# Designing a minibinder against an acyl-CoA thioesterase

The target is an acyl-CoA thioesterase from Gemmatimonadota, possibly one domain of a larger protein.

Target sequence: MRDDMSLASGAFEPTRLRVRYAETDQMGRAHHMHYLAWFELGRTDLLRAAGVAYSKIEQEGVKLPVSHVEIEYRGPVRYDELVDVYTRVSGVRSRTVTFTYLAVRAETGDELAAGSTRLVCTDDKGKPRRIPPHLIDVLESLKANAHAWPES

Starting binder, 63 residues: MIQRLKIYEPYYDNGKWRRMKIWVEYDTDTGEFKSRAESENGDNDYEEEFLAEAEELFRLFLQ

Computed backbone of the complex, before any changes:
Amino acid sequence: MRDDMSLASGAFEPTRLRVRYAETDQMGRAHHMHYLAWFELGRTDLLRAAGVAYSKIEQEGVKLPVSHVEIEYRGPVRYDELVDVYTRVSGVRSRTVTFTYLAVRAETGDELAAGSTRLVCTDDKGKPRRIPPHLIDVLESLKANAHAWPES
Amino acid sequence: MIQRLKIYEPYYDNGKWRRMKIWVEYDTDTGEFKSRAESENGDNDYEEEFLAEAEELFRLFLQ
Repeated sequence: MRDDMSLASGAFEPTRLRVRYAETDQMGRAHHMHYLAWFELGRTDLLRAAGVAYSKIEQEGVKLPVSHVEIEYRGPVRYDELVDVYTRVSGVRSRTVTFTYLAVRAETGDELAAGSTRLVCTDDKGKPRRIPPHLIDVLESLKANAHAWPES
Repeated sequence: MIQRLKIYEPYYDNGKWRRMKIWVEYDTDTGEFKSRAESENGDNDYEEEFLAEAEELFRLFLQ
């Protein structure tokens, strides 16, 4: 059975990346070290597609630093493999937004890592503030349109 | 502000998959860094190795 959910969800396609040699070197557990960057690509792509790229948000004097990260490493990935990162908005509060992520090996669908990030809206001095209303509207829409991962 | 990282990572120990839990906290105002790792079986060598990697990862992604 073809995975129609991924095609029907075209507005929130996964972020696809190819594992580079430098990301798998002997500096330790290169895979989990790089998932934070890969998750960032995922949420950045999602926001850009929704018309609220980080650069636009920052032009309004708003910052979204990460305050909490949770990562569950599930399996290894090797040089030159393709990774798909699925990203969803899972929570929206007055001053925070939470994203969840699932990284899979593109060829097989094997789950590689799952995680979440909580971002806190701040001013330029790092003081927490309310998320602007127009951004709240976009984030709530993204949350409402989040798709379940297809089951095989 | 306090930034936090939590990692759950599997490791293989004597024929069995186990889970490492790692916590890191960073205070962006003071520069203070706190961290802890807990293995299922108290394997201090794995705990130290995973902890060092987690701290390095978190430093790469702090703002």

The site has two parts. Target residues S67 to Y73 form an exposed strand edge, preceded by loop residues P65 and V66, and the binder's first strand pairs with it through backbone hydrogen bonds. Nearby, a target helix presents H32, M33, L36 and A37 to the binder's helix.

All structures and effects on binding are estimates from a structure prediction model, not measurements. Each trial modifies the best design so far, called the baseline. Target residues are always labelled as such, and all others belong to the binder.

## Trial 1: E49M + L57E

Both positions are helical. E49 makes no steady target contact, while L57 rests against target M33 and L36. The change seems to hurt predicted binding, and the baseline stays. The variant cannot be placed confidently, so its contacts are unknown. A charge beside nonpolar side chains is a plausible cause, although E49M may contribute.

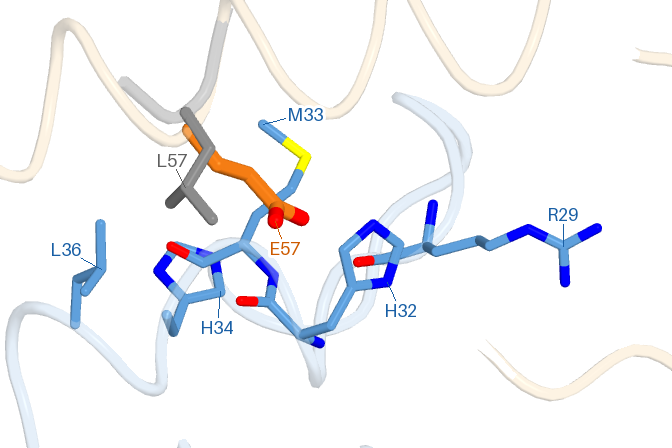
L57E near target M33 and L36, with the variant overlaid on the earlier pose; the old side chain is gray, the new one orange and target residues blue. In every panel, a dashed line is a polar contact in that particular model; the text goes by what most predictions agree on, which may be fewer bonds.

## Trial 2: Y8R + E9D

In the first strand, Y8 lies against target E70 and E72, with its backbone bonded to target I71 and Y73. E9 forms a salt bridge with target R29, hydrogen-bonds to target H32 and touches target Y73. The predicted outcome for engagement of the target is no change, and neither substitution is kept. R8 preserves the backbone pairing, and the shorter D9 still bonds to target H32 but loses the salt bridge, which may therefore be dispensable.

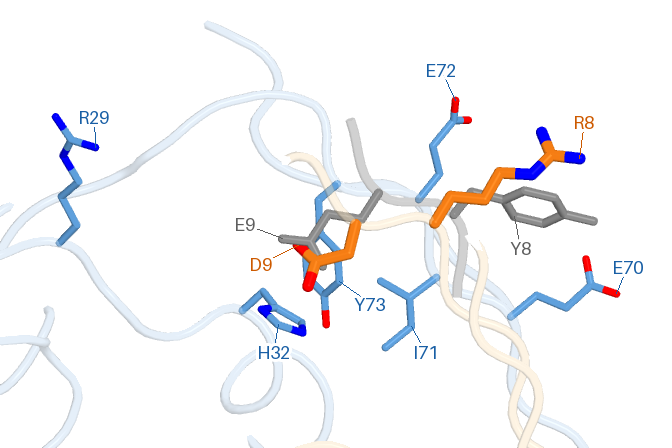
Y8R + E9D with target R29, H32 and E70 to Y73.

## Trial 3: F50N + L57Q + Q63I

Helical F50 and terminal Q63 have no steady target contacts, whereas L57 touches target M33 and L36. When these substitutions enter the binder, predicted affinity holds, and the baseline stays. Q57 touches only target M33, and I7 gains contact with target I71. Position 57 apparently tolerates a neutral polar side chain.

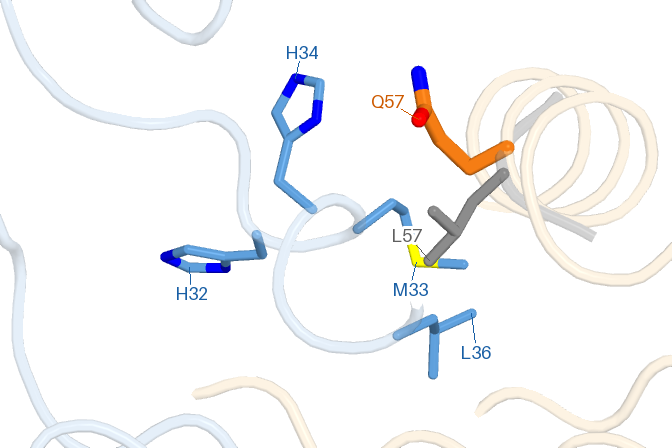
L57Q beside target H32, M33, H34 and L36.

## Trial 4: Q3L + E9I + E53D

Strand residue Q3 hydrogen-bonds to the backbone of target V66. E9 and helical E53 both bond to target H32, and E9 also pairs with target R29. With the substitutions in place, the binder is predicted to match the baseline, which is retained. L3 lies against target V66 and S67, I9 against target H32 and Y73, and D53 loses contact. Nonpolar packing may compensate for the lost polar bonds, or those bonds may add little.

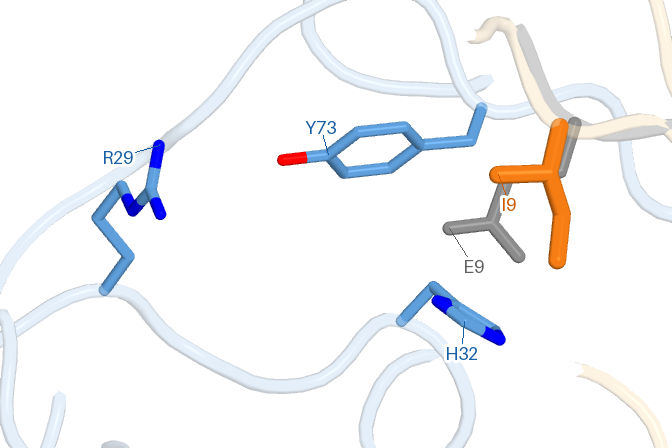
E9I with target R29, H32 and Y73.

## Trial 5: Q3F + I7K

Q3 bonds to the backbone of target V66, while I7, further along the strand, grazes target H32 and I71. Modelled binding comes out weaker than for the baseline, and the pair is dropped. No reliable placement emerges. A bulky ring at 3 or a charge at 7 could disturb strand pairing, but the two cannot be separated.

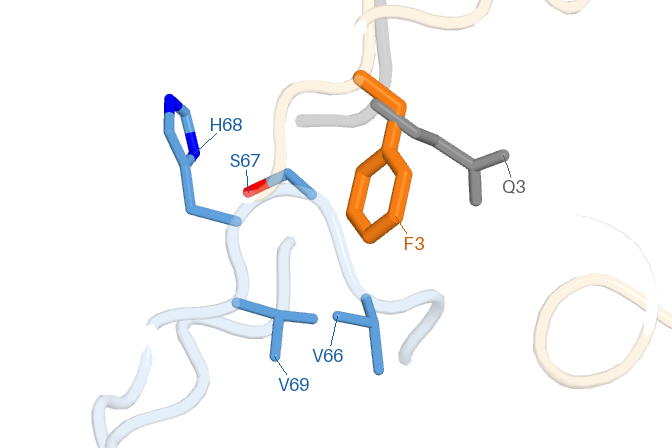
Q3F near target V66 to V69, with the variant overlaid on the earlier pose.

## Trial 6: E9R + E53Q

These substitutions replace both glutamates bonded to target H32, including the partner of target R29. Predicted affinity stands level with that of the baseline, which stays. R9 rests on target H32 and Y73, Q53 loses contact, and L60 gains contact with target M33. Even charge reversal at 9 is tolerated, suggesting that this polar cluster contributes little.

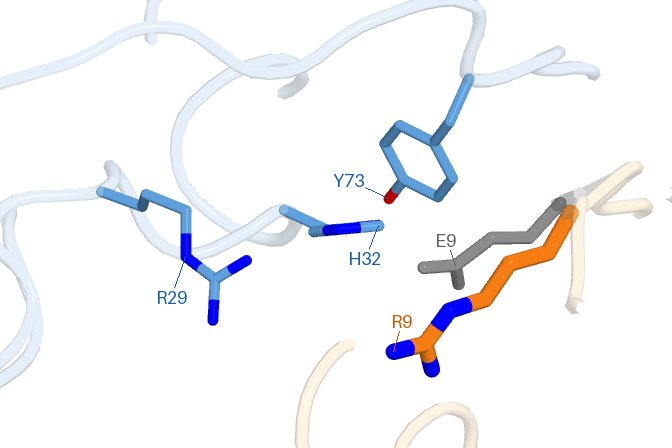
E9R with target R29, H32 and Y73.

## Trial 7: R4H + L51I + L62M

R4 pairs through its backbone with target S67 and V69 and lies against target H68. Helical L51 and loop residue L62 make no steady target contact. The change seems to help predicted binding, and all three substitutions enter the baseline. H4 reproduces the arginine's contacts, I51 and M62 add none, and M1 loses contact with target S67. The contacts do not explain the gain.

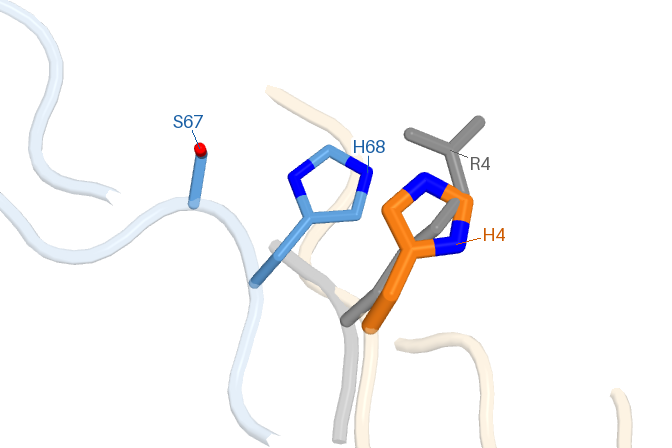
R4H beside target S67 and H68.

## Trial 8: K6A + L57Q + F61W

K6 lies against target E70, with its backbone paired to target V69 and I71. On the helix, L57 touches target M33, and F61 touches target M33 and L36. The computed outcome for target engagement is a loss, so the baseline stays. A6 keeps the pairing, Q57 meets target H31 and M33, and W61 shifts to target L36 and A37. Since L57Q was tolerated earlier, the likelier causes are the missing positive charge near target E70 or the larger ring at 61.

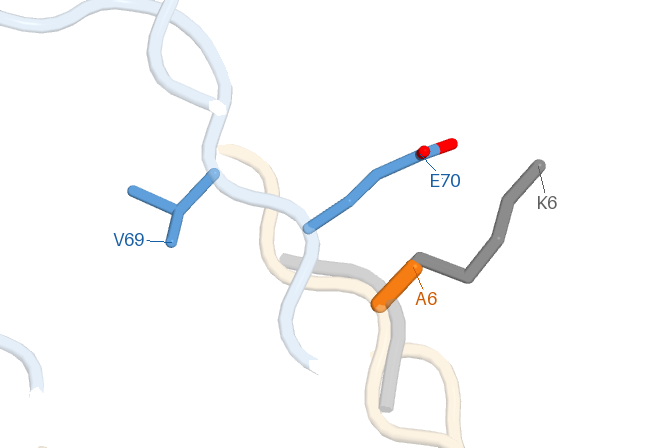
K6A with target V69 and E70.

## Trial 9: I7V + Y8I + E9T

In this baseline, I7 touches target Y73, Y8 lies against target E70 and E72, and E9 bonds to target H32. With all three replaced, predicted affinity rises, and the variant becomes the baseline. V7 reaches both target I71 and Y73, I8 keeps the backbone pairing and touches target E72, and T9 only brushes target H32 and Y73. All three new residues are β-branched, a shape that favors strands, so together they may steady the pairing conformation.

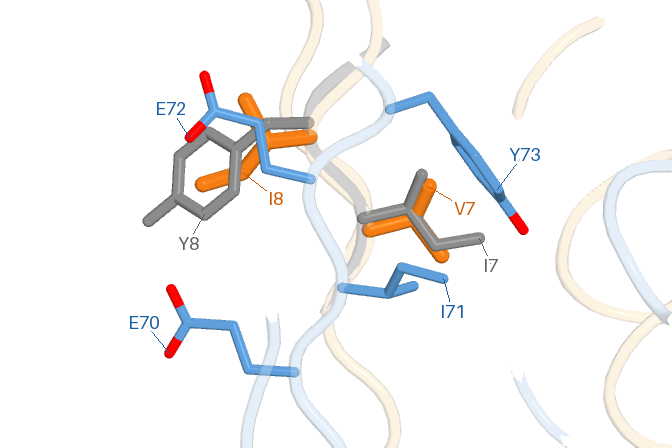
Y8I + I7V opposite target E70 to Y73.

## Trial 10: L5I + F61I

Strand residue L5 rests on target V69, and helical F61 on target L36 and A37. With the isoleucines in place, the binder is predicted to underperform the baseline, and both are discarded. I5 retains its contact, but I61 no longer reaches target A37. M62, which touches target V69 in the baseline, loses that contact. Isoleucine may cover this nonpolar patch less well, and β-branching suits a helix less than a strand.

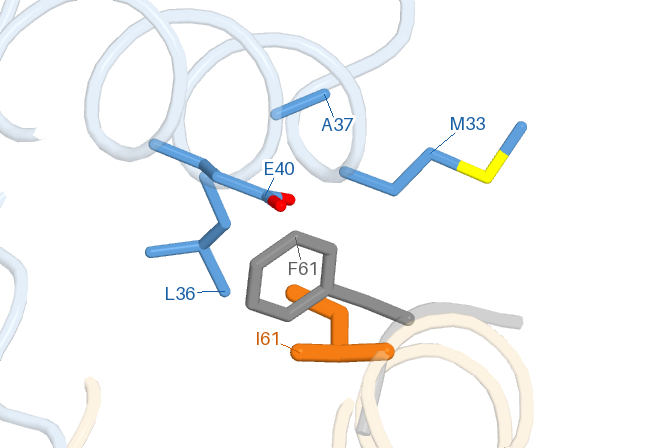
F61I near target M33, L36, A37 and E40.

## Trial 11: K6E + L60K

K6 lies against target E70, and helical L60 against target M33. Computed binding comes out weaker than for the baseline, which stays. E6 preserves the backbone bonds but brings a negative charge close to target E70, while K60 still touches target M33. Repulsion is a likely cause, consistent with the earlier loss involving K6A, though L60K may share responsibility.

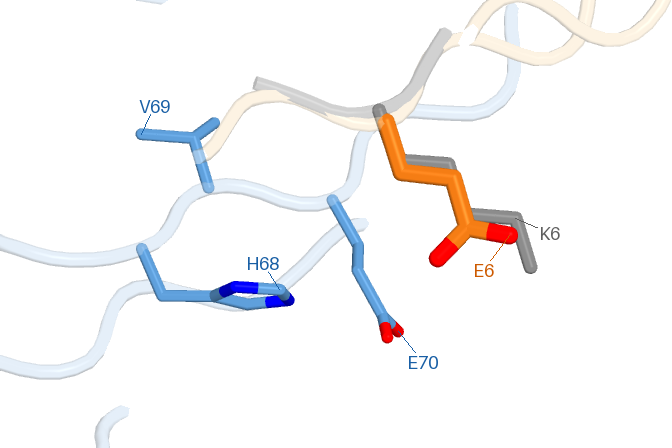
K6E with target H68, V69 and E70.

## Trial 12: L57A + F61L

L57 touches target M33 and L36, and F61 touches target L36 and A37. Predicted affinity after these substitutions stands level with that of the baseline, so neither is adopted. A57 touches target M33, and L61 covers target M33 and L36. Smaller nonpolar residues can apparently serve here, and position 61 need not be aromatic.

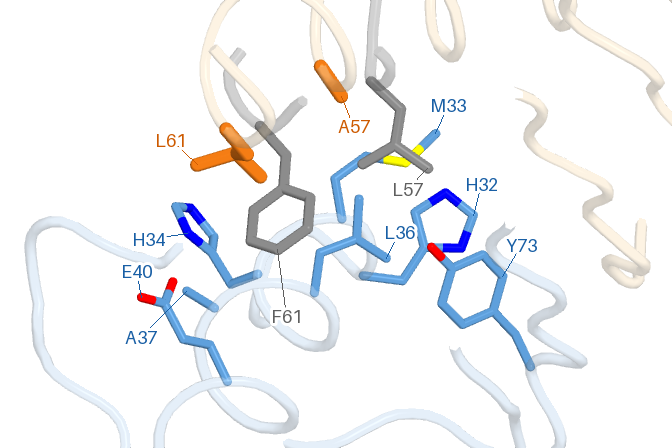
F61L + L57A near target H32, M33, L36 and A37.

## Trial 13: H4F + L5Y

These strand neighbors touch target H68 and V69, respectively. The change seems to hurt predicted binding severely, and the baseline stays. F4 keeps the histidine's contacts, while Y5 extends to target L36 and I71 as well as target V69. F61 loses target A37. The tyrosine may crowd the junction between the target's strand and helix, although H4F is not excluded as a cause.

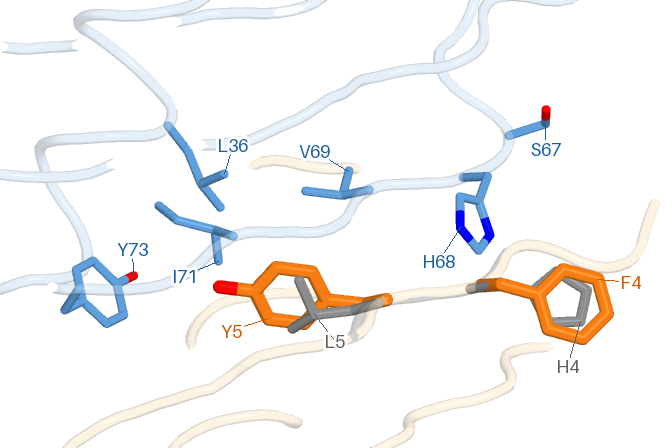
H4F + L5Y with target L36, H68, V69 and I71.

## Trial 14: I22V + F58M

Neither I22, in the second strand, nor helical F58 makes steady contact with the target. The predicted outcome for target engagement is an improvement, and both join the baseline. The new residues also make no steady contact, though M1 gains one with target S67. Adjusted packing within the binder is possible, but the interface offers no clear explanation.

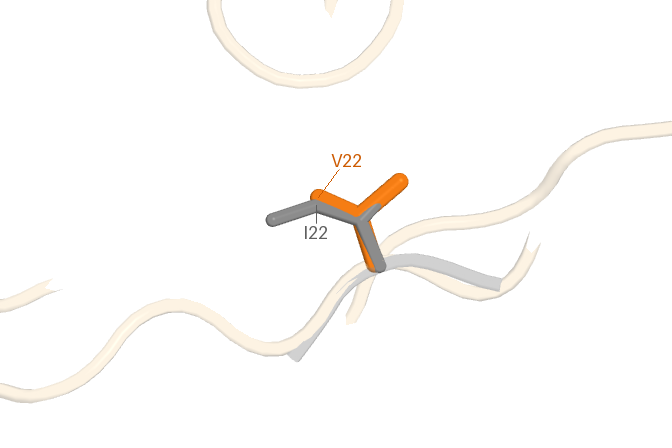
I22V, with no target residue close enough to be drawn.

## Trial 15: L5F + L60F

L5 touches target V69, and L60 touches target M33. When both become phenylalanine, predicted affinity falls, and the baseline stays. F5 adds contact with target L36, while F60 remains on target M33. As with L5Y, a ring at 5 reaches more of the target in a variant that fares worse. This suggests a need for leucine's particular shape, though position 5 is never changed alone.

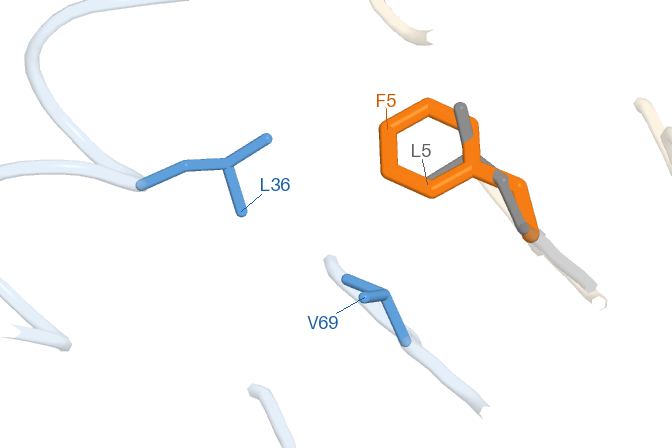
L5F with target L36 and V69.

## Trial 16: I8D + R19H

I8 lies against target E72, which also forms a salt bridge with R19 on the binder's second strand. The substituted binder is predicted to underperform the baseline and is dropped. D8 keeps the backbone pairing but places like charges together, and H19 scarcely reaches target E72. Exchanging attraction for repulsion probably accounts for the loss.

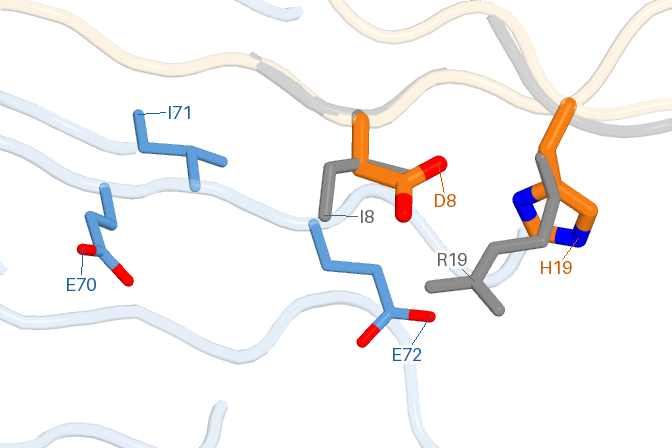
I8D + R19H near target E70, I71 and E72.

## Trial 17: Y46K + E55K

Both helical positions lack steady target contacts. With the lysines, modelled binding comes out stronger than for the baseline, and both are carried forward. Neither engages the target, although M62 gains contact with target H68. Making this acidic binder less negative might ease its approach to the target's glutamates, but direct contacts do not establish a reason.

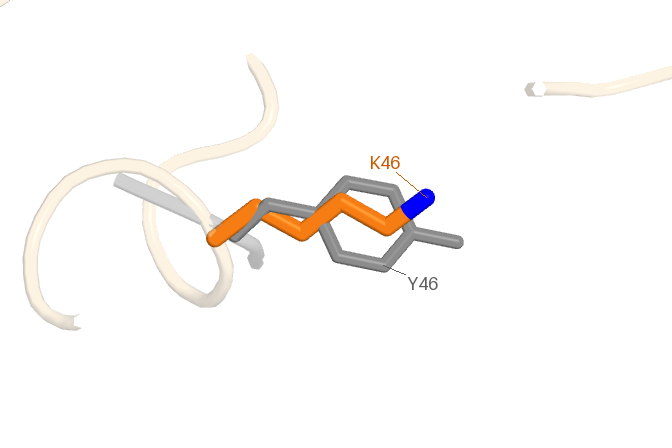
Y46K, with no target residue near enough to be shown.

## Trial 18: M20A + L57A

M20, in the second strand, has no steady target contact, while L57 touches target M33 and L36. Predicted affinity stands above that of the baseline, and both alanines are kept. A57 retains target M33, E56 gains it, and M1 meets target P65. Meanwhile, L60 leaves target M33, T9 leaves target Y73, and a baseline salt bridge between K6 and target E70 disappears. The smaller side chains may let the helix settle differently, but L57A brought no gain alongside F61L and cannot take the credit alone.

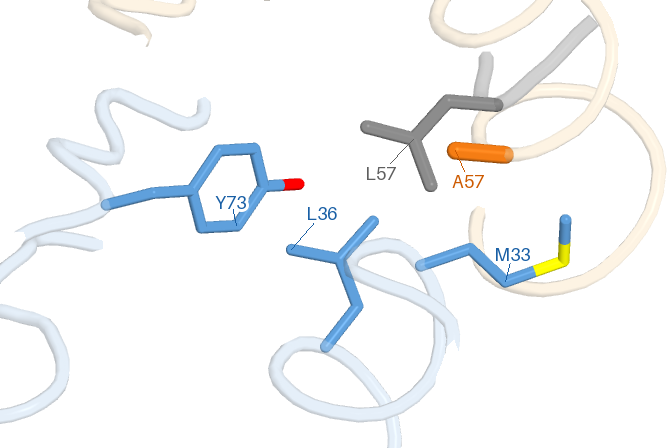
L57A near target M33, L36 and Y73.

## Trial 19: P10L + R19Y

At the end of the first strand, P10 rests on target Y73, while R19 forms its salt bridge with target E72. The change seems to hurt predicted binding, and the baseline stays. L10 only grazes target Y73 and R74, and Y19 makes no steady contact. V7 also loses target Y73, and E56 loses target M33. Both variants lacking R19 fare worse, suggesting that its salt bridge matters, though losing proline's rigidity may contribute.

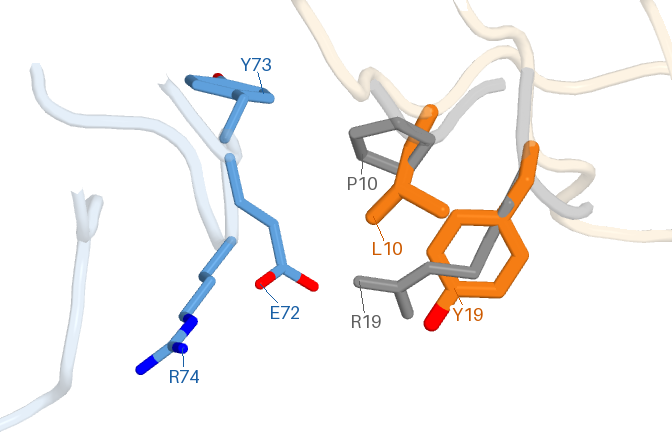
P10L + R19Y with target E72, Y73 and R74.

## The resulting design

The best design comes from trial 18 and carries R4H + I7V + Y8I + E9T + M20A + I22V + Y46K + L51I + E55K + L57A + F58M + L62M. Its modelled interface is confident, and it is predicted to bind far better than the starting design.

Final sequence: MIQHLKVITPYYDNGKWRRAKVWVEYDTDTGEFKSRAESENGDNDKEEEFIAEAKEAMRLFMQ

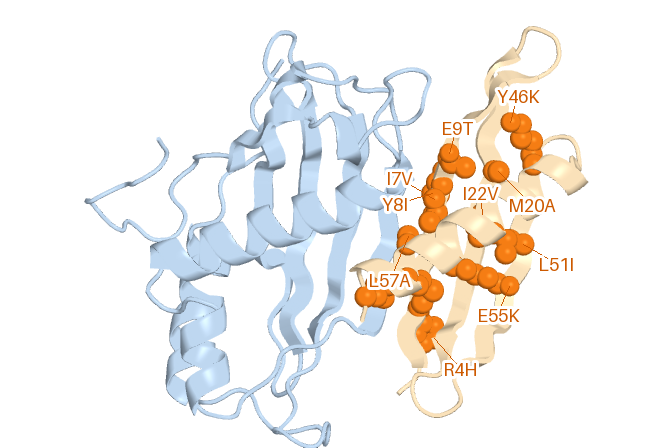
The final complex, with the target pale blue, the binder pale orange and side chains that differ from the start shown as orange spheres.

## What this target wants

The predictions favor a binder strand whose positions 4, 6 and 8 pair through the backbone with target S67, V69, I71 and Y73. Along it, they favor leucine at 5 against target V69, β-branched residues at 7 to 9, and proline at 10 against target Y73. Lysine at 6 and arginine at 19 complement target E70 and E72, whereas the polar bonds to target R29 and H32 appear dispensable.

On the binder's helix, the predictions favor phenylalanine or leucine at 61 over the nonpolar patch of target M33, L36 and A37, with alanine sufficient at 57. Positions without direct contacts also deserve attention, since several predicted gains arise there.

The predictions disfavor acidic residues at 6, 8 and 57, aromatic rings at 5, and tryptophan or isoleucine at 61. Because every trial combines substitutions, each of these preferences is an inference.